The surface this nanobody covers is a stretch of beta sheet and its neighbouring loops, where aromatic and aliphatic side chains lie among acidic ones and a strand offers its backbone for hydrogen bonding. It belongs to a BrnT family toxin from a Candidatus Aminicenantes bacterium. Nobody measured binding here; all structures and outcomes are computed predictions.

Target sequence: MKKVRFEWNKRKDLANFRNHGVAFDEAKTVFYDENAIEFYDEDHSLKEVRFLMIGLSSKLRILLVSYTVMEGKDEDIIRIISCRKATKNEQKIYFERLI

Starting nanobody: QVQLVESGGGLVQAGGSLRLSCGASGTGSRINEMGWYRQASGKQRELVASITRLQRPEYADSVKGRFTISRDNAKNTVYLQMNSLKPEDTAVYYCKATDYTLRDARDYWGQGTQVTVSS

The predicted pose of the binder on its target:
């Protein structure tokens, strides 16, 4: 398996927790949810490709995580940009995809 | 705007191997899922294997253990290693790519490449 490393701006992490109640340390756990769903973020992919992931965190809540990926030979680097709890409609998408 | 180019098909004897490749051009870095479907003469197109950007593969029961799908996200290319080929694997093999946003999903198809397995 290819290694994955997470990075983020510490100030953005603190601001995200204050504004949304979600730390990036929790957000990264969504990437280990085998049922997580990745989407292309067409609204914010102007200069660089951005993705969204809907998945279950280690605290048993469904999150939406915004990120970019730098793909390398030996590892991928996932840079977390923001995260929040998934909306009702986003949770519906997640649960309808299970099975 | 995504174009898929397949290669690697051909004629092979039963028991042999082939490796299919499919590269995505354009904005291929946004492709969430890539895979292979096949259609034998007179039959419906069926899934062979698919794989997500997260490296999560799925296989048809008829090919499990013989075929391996892999994906190079940096090259936006999907590969299908086909081992222990049988005459029943003879078909046109189509590459498929799907991108999704929260609002929609878009499918792209290749033109197909013929695989013929002789007995």
């Amino acid at each position: 398996m290819k290694k994955v490393r997470f990075e983020w701006n510490k100030r953005k992490d603190l601001a995200n927790f204050r504004n949304h109640g979600v730390a990036f340390d929790e957000a990264k756990t969504v990437f280990y949810d085998e049922n997580a769903i990745e989407f292309y973020d067409e609204d914010h992919s102007l200069k660089e490709v951005r993705f969204l992931m809907i998945g279950l965190s280690s605290k048993l809540r469904i999150l939406l995580v915004s990120y970019t990926v730098m793909e390398g030979k030996d590892e991928d680097i996932i840079r977390i940009i923001s995260c929040r709890k998934a909306t009702k409609n986003e949770q519906k998408i997640y649960f309808e995809r299970l099975i | 705007q995504v174009q898929l180019v397949e290669s690697g098909g051909g004629l092979v004897q039963a028991g042999g191997s082939l490796r299919l490749s499919c590269g995505a051009s354009g904005t291929g870095s946004r492709i969430n899922e890539m895979g292979w479907y096949r259609q034998a003469s007179g039959k419906q197109r069926e899934l062979v294997a698919s794989i997500t950007r997260l490296q999560r593969p799925e296989y048809a029961d008829s090919v499990k253990g013989r075929f391996t799908i892999s994906r190079d996200n940096a090259k936006n290319t999907v590969y299908l290693q086909m081992n222990s080929l049988k005459p029943e694997d003879t078909a046109v093999y189509y590459c498929k790519a799907t991108d999704y946003t929260l609002r929609d999903a878009r499918d792209y198809w290749g033109q197909g490449t013929q695989v013929t397995v002789s007995s």

Residues are numbered sequentially along each chain, not by an antibody scheme. Each step was made on the best design so far, which I call the parent.

Step 1 combined L54I in CDR2 with Y100F and T101R in CDR3. Leu54 had rested against target Met53 and Thr101 against target Glu42, while Tyr100 lay on target Phe39 and made a backbone hydrogen bond with Tyr40. The predicted verdict was a loss. The variant could not be placed reliably on the target, so contacts cannot say which edit was responsible.

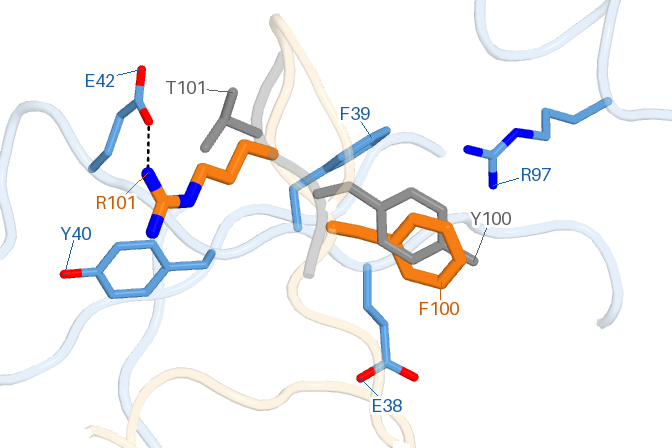
Y100F and T101R, with old side chains gray, new ones orange, and target residues including Phe39, Tyr40 and Glu42 blue. In every panel, a dashed line is a polar contact in that particular model; the discussion ignores those that don't recur across predictions.

Step 2 paired R56H with L102F. Arg56 in CDR2 had hydrogen bonded to the backbone of target Asp33, Glu34 and Ala36, and Leu102 in CDR3 had sat against target Phe39 and Leu52. The complex was predicted to be far looser than the parent's. Its geometry was uncertain, but shorter reach at 56 or extra bulk at 102 could have contributed.

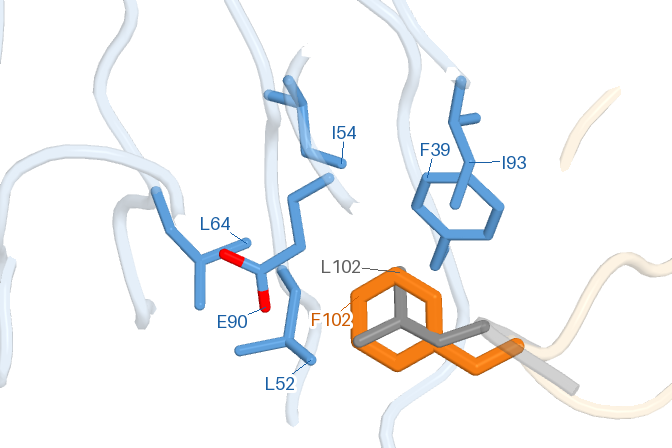
L102F among target Phe39, Leu52, Ile54 and Leu64.

Step 3 made R56M alone, replacing the arginine that held the target's loop backbone around Asp33. Of the two designs, the parent was the better predicted binder. No dependable arrangement emerged, though methionine's inability to donate side-chain hydrogen bonds is a plausible cause.

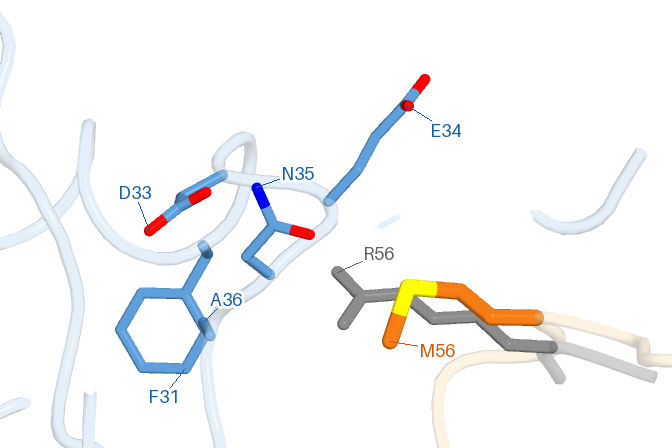
R56M beside target Asp33, Glu34 and Ala36.

Step 4 was L54G, at the leucine touching target Met53. This variant was expected to bind far less tightly than the parent. Its position on the target was unresolved; glycine probably gave up hydrophobic contact and may also have loosened CDR2.

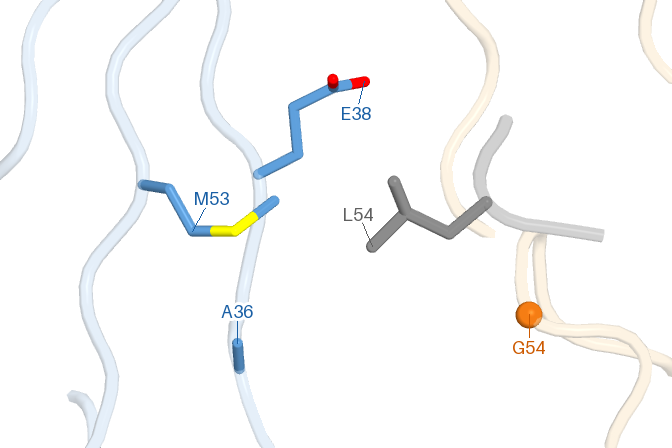
L54G near target Ala36, Glu38 and Met53.

Step 5 put R56H together with L102D, changing the residues that met the target's Asp33 loop and its Phe39 and Leu52. The computed result was a large loss, with no trustworthy model of the complex. A carboxylate would be costly to bury on that greasy patch, although its effect cannot be separated from the histidine's.

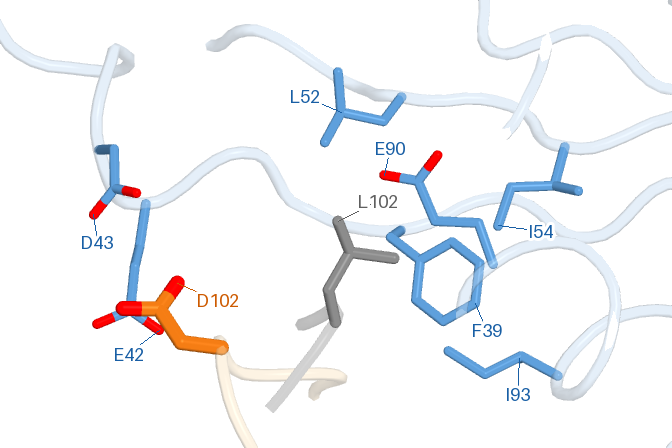
L102D, laid onto the parent's pose, near target Phe39, Leu52 and Ile54.

Step 6 tried Y100L, where tyrosine had leaned on target Phe39 and paired with the Tyr40 backbone. The modelled complex was likely tighter, and the variant became the parent. Leucine kept both interactions. Binder Arg30 and Glu33 gained salt bridges to target Glu42 and Arg97 respectively, while target Glu38 traded its bonds to binder Asn32 and Arg53 for a hydrogen bond to Thr52. The smaller side chain may have let the loops settle differently.

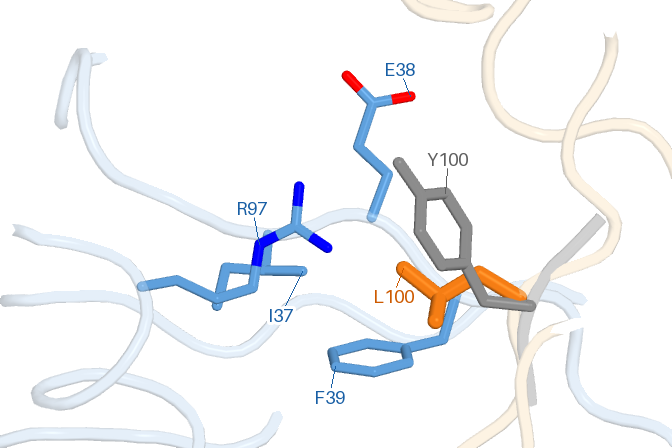
Y100L with target Ile37, Glu38, Phe39 and Arg97.

Step 7 introduced T101Y at a threonine lying against target Tyr40 and Glu42. The prediction favored the parent by a wide margin. Tyrosine touched the same residues, but binder Arg30 and Arg103 both lost their salt bridges to target Glu42, suggesting that the ring crowded access to the carboxylate.

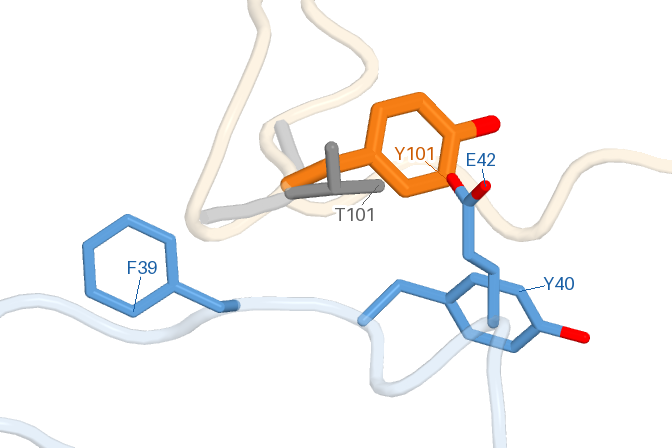
T101Y beside target Phe39, Tyr40 and Glu42.

Step 8 combined R30P and N32I in CDR1 with A105E in CDR3. Arg30 had contacted target Tyr40 and Glu42, Asn32 had only grazed target Glu38 through Tyr40, and Ala105 had no lasting partner. The variant was predicted to bind more tightly, and all three edits were kept.

Pro30 now nestled against target Tyr40, Val49 and Phe51, Ile32 covered target Glu38 through Tyr40 plus Phe51, and Glu105 took over from binder Glu33 in pairing with target Arg97. Binder Ser29 also reached target Tyr40. Nonpolar side chains plausibly suited this aromatic patch, but no single edit can take the credit.

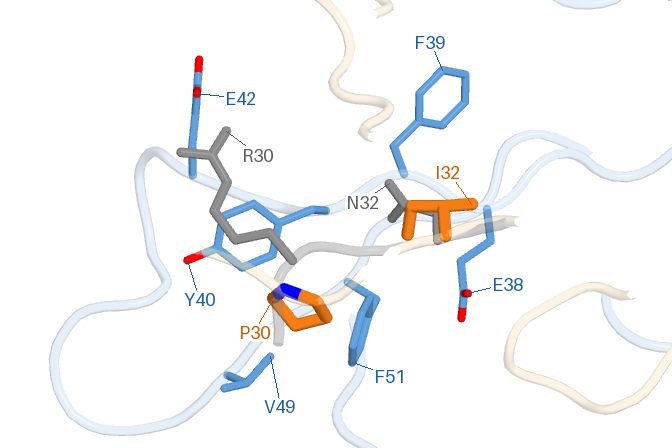
N32I and R30P with target Phe39, Tyr40, Val49 and Phe51.

Step 9 was L102Y, at the leucine seated on target Phe39 and Leu52. The predicted verdict was a large loss. Tyrosine kept Leu52 and hydrogen bonded to target Glu90, but left Phe39. The new polar contact apparently could not make up for leucine's hydrophobic fit.

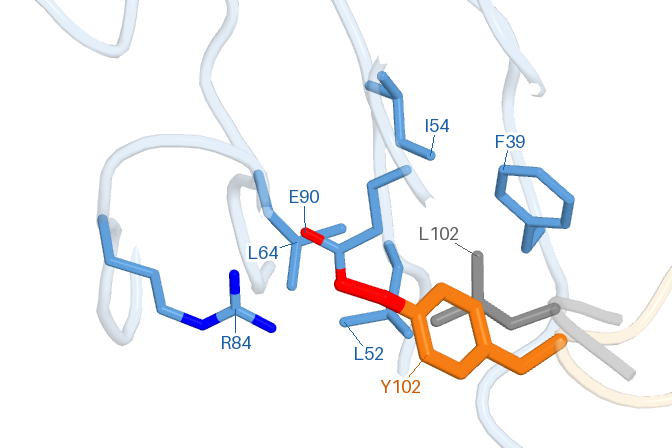
L102Y among target Phe39, Leu52 and Glu90.

Step 10 brought in R56K, L100I and T101E. Arg56 had bonded to the target's Asp33 backbone, Leu100 had met target Phe39 and Tyr40, and Thr101 had touched target Tyr40 and Glu42. The complex was computed to be much looser than the parent's, and its structure was too uncertain to read. Repulsion between the new glutamate and target Glu42 is one possible contributor.

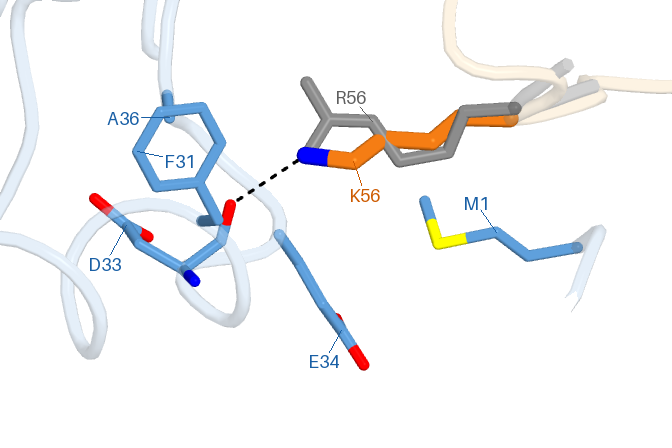
R56K near target Phe31, Asp33 and Glu34.

Step 11 made Q55G, at a CDR2 glutamine with no persistent target contact. The variant was the better predicted binder and replaced the parent. Glycine merely brushed target Met1 and Lys2, while binder Leu54 lost contact with target Glu38 and binder Arg56 lost its bond to Asp33. These contacts do not explain the gain; added backbone freedom might.

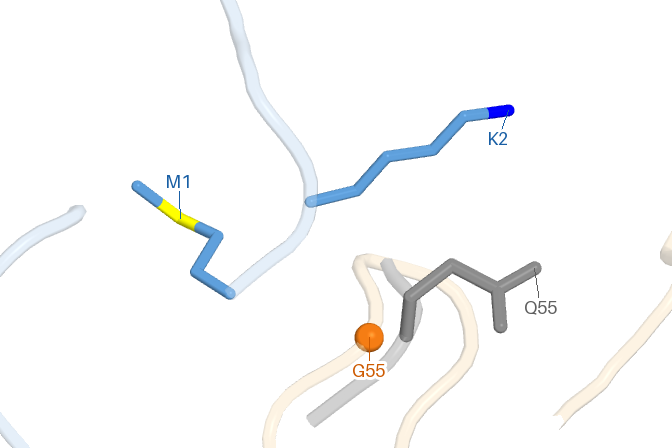
Q55G near target Met1 and Lys2.

Step 12 paired R53W and E58K in CDR2. Arg53 had lain against target Phe51 and formed a salt bridge with Glu38, whereas Glu58 had no regular partner. The variant was expected to bind more tightly, and both edits were carried forward. Trp53 spread across target Phe51, Val69 and Glu71, and binder Thr52 and the Leu54 backbone regained hydrogen bonds to target Glu38. Lys58 stayed off the interface. The broad indole may suit this part of the sheet, though the charge reversal could also have helped near an acidic surface.

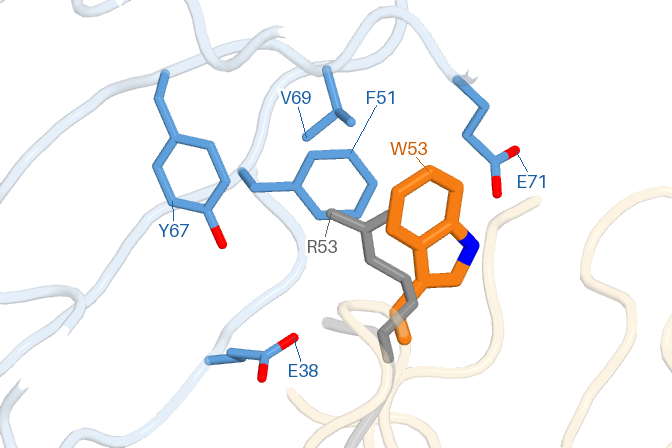
R53W with target Glu38, Phe51, Val69 and Glu71.

Step 13 tried L54M, at a leucine that by now touched target Phe31, Glu38, Tyr67 and Val69. The computed verdict was neutral, so leucine stayed. Methionine exchanged Val69 for target Ile78 and kept the rest, including the backbone hydrogen bond to Glu38. The site seemed to accept either similarly sized hydrophobic residue.

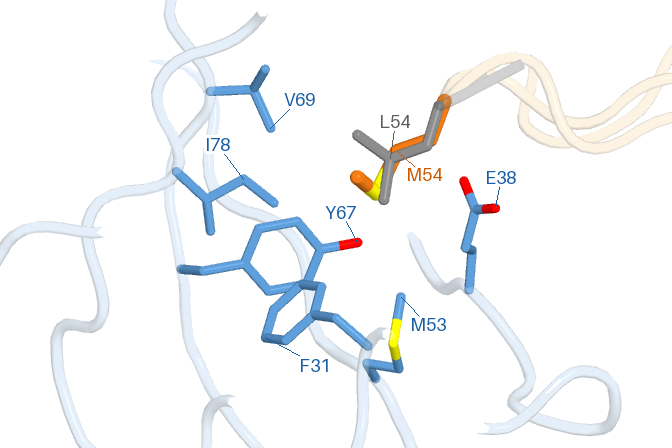
L54M among target Phe31, Tyr67, Val69 and Ile78.

Step 14 combined P30Y and I32N, at the CDR1 pair covering target Glu38 through Tyr40, Val49 and Phe51. The modelled complex was likely far looser than the parent's. Tyr30 retained target Tyr40 and Val49, Asn32 kept only Phe39, and binder Ser29 came away from Tyr40. Neither new residue reached target Phe51, so poorer coverage of the aromatic patch is a likely explanation.

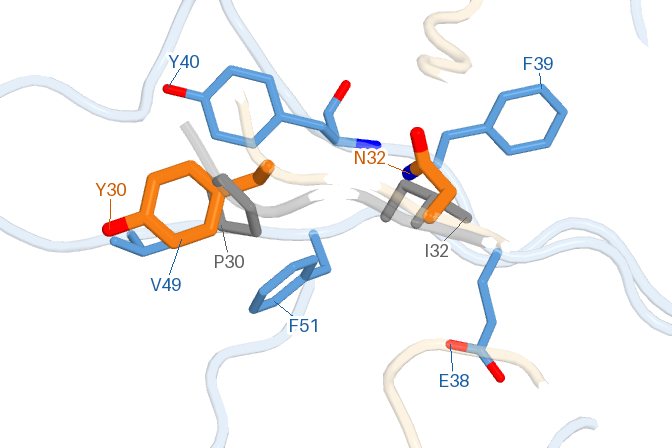
I32N and P30Y with target Phe39, Tyr40, Val49 and Phe51.

Step 15 made I32L, R56K and L100T. Ile32 had covered target Glu38 through Tyr40 and Phe51, Arg56 had linked the target's Asp33 backbone and Glu38 carboxylate, and Leu100 had met target Phe39 and Tyr40. The parent remained the better predicted binder. Leu32 and Thr100 preserved their predecessors' contacts. Lys56 bonded to the backbone of target Phe31 and Asp33 but lacked the salt bridge, and binder Leu54 slipped off target Val69. Those losses may have mattered, as may subtler changes in fit at 32 and 100.

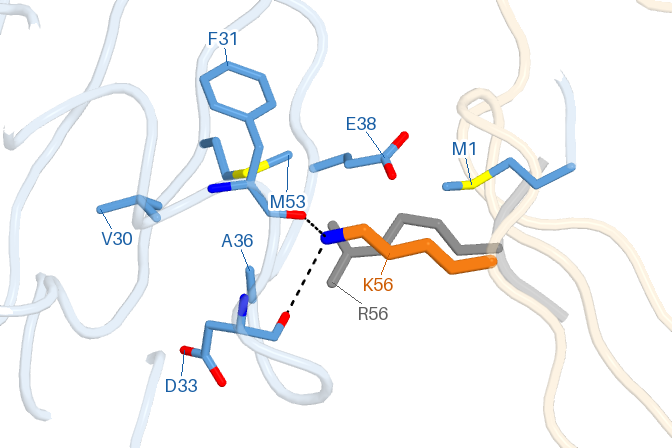
R56K beside target Phe31, Asp33 and Glu38.

Step 16 combined S29I, I32L and T52I. Ser29 had touched target Tyr40, Ile32 the aromatic patch, and Thr52 had hydrogen bonded to target Glu38. The variant was predicted to bind less tightly than the parent. All three new residues kept the same neighbours, but Ile52 could not supply the hydroxyl's bond. Target Glu38 also lost its salt bridge to binder Arg56, and a new bond from the binder's Trp53 backbone apparently did not compensate. Ile52 is a reasonable suspect, though it was never tested alone.

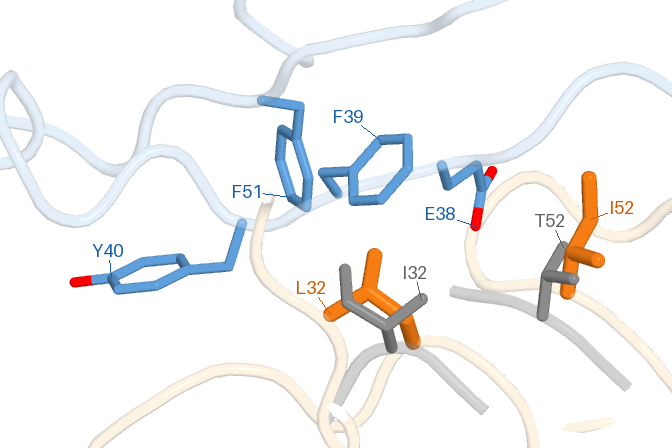
I32L and T52I with target Glu38, Phe39, Tyr40 and Phe51.

Step 17 was G55I, at a glycine that only skimmed target Met1. The prediction was neutral, and the parent stayed. Isoleucine made just glancing contact with target Met1 and Lys2. Its tolerance here argues against glycine's flexibility being essential.

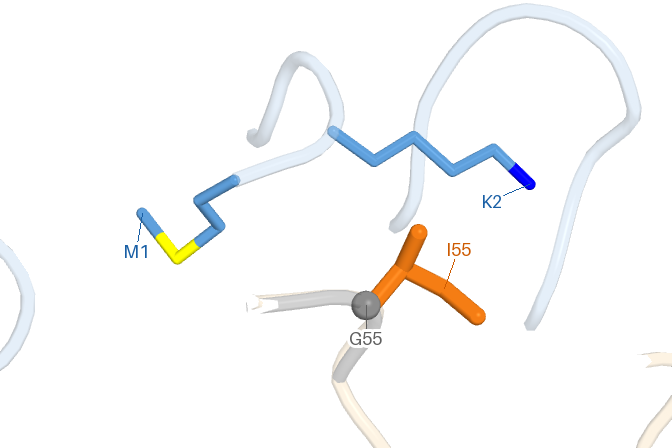
G55I near target Met1 and Lys2.

The best design overall came from step 12 and carried R30P, N32I, R53W, Q55G, E58K, Y100L and A105E. It was predicted to bind far better than the starting nanobody, with a confidently modelled interface.

Final sequence: QVQLVESGGGLVQAGGSLRLSCGASGTGSPIIEMGWYRQASGKQRELVASITWLGRPKYADSVKGRFTISRDNAKNTVYLQMNSLKPEDTAVYYCKATDLTLRDERDYWGQGTQVTVSS

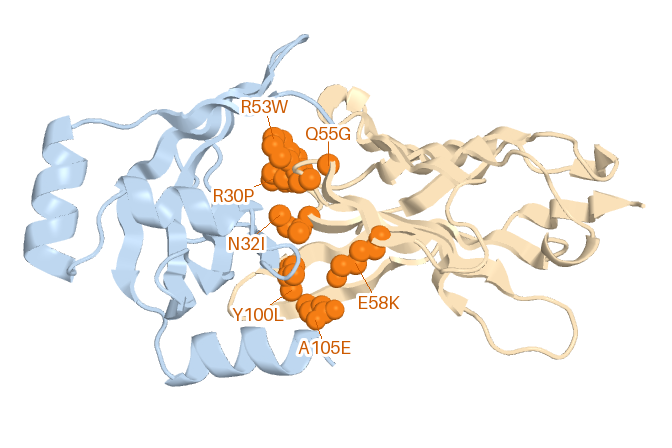
The final complex, with the target pale blue, the binder pale orange and side chains that differ from the start as orange spheres.

For this target, the predictions favor hydrophobic cover over the sheet, with polar partners for the charges around it. In CDR1 that means compact nonpolar residues, Pro30 and Ile32, over target Tyr40 and Phe51. In CDR2 they favor Trp53 across target Phe51 and Val69 (seen only alongside Lys58), leucine or methionine at 54, and Thr52 and Arg56 to satisfy target Glu38 and the nearby loop backbone. In CDR3 they favor leucines at 100 and 102 against target Phe39, backbone pairing with Tyr40, and a small residue at 101. Binder Arg103 then meets target Glu42 and Asp43, and binder Glu105 meets target Arg97.

The clearest things to avoid, each predicted to hurt as a single edit, are glycine at 54, methionine at 56, and tyrosine at 101 or 102. Combined edits also warn, less directly, against uncovering target Phe51, removing polar partners from target Glu38, and placing acids at binder positions 101 or 102.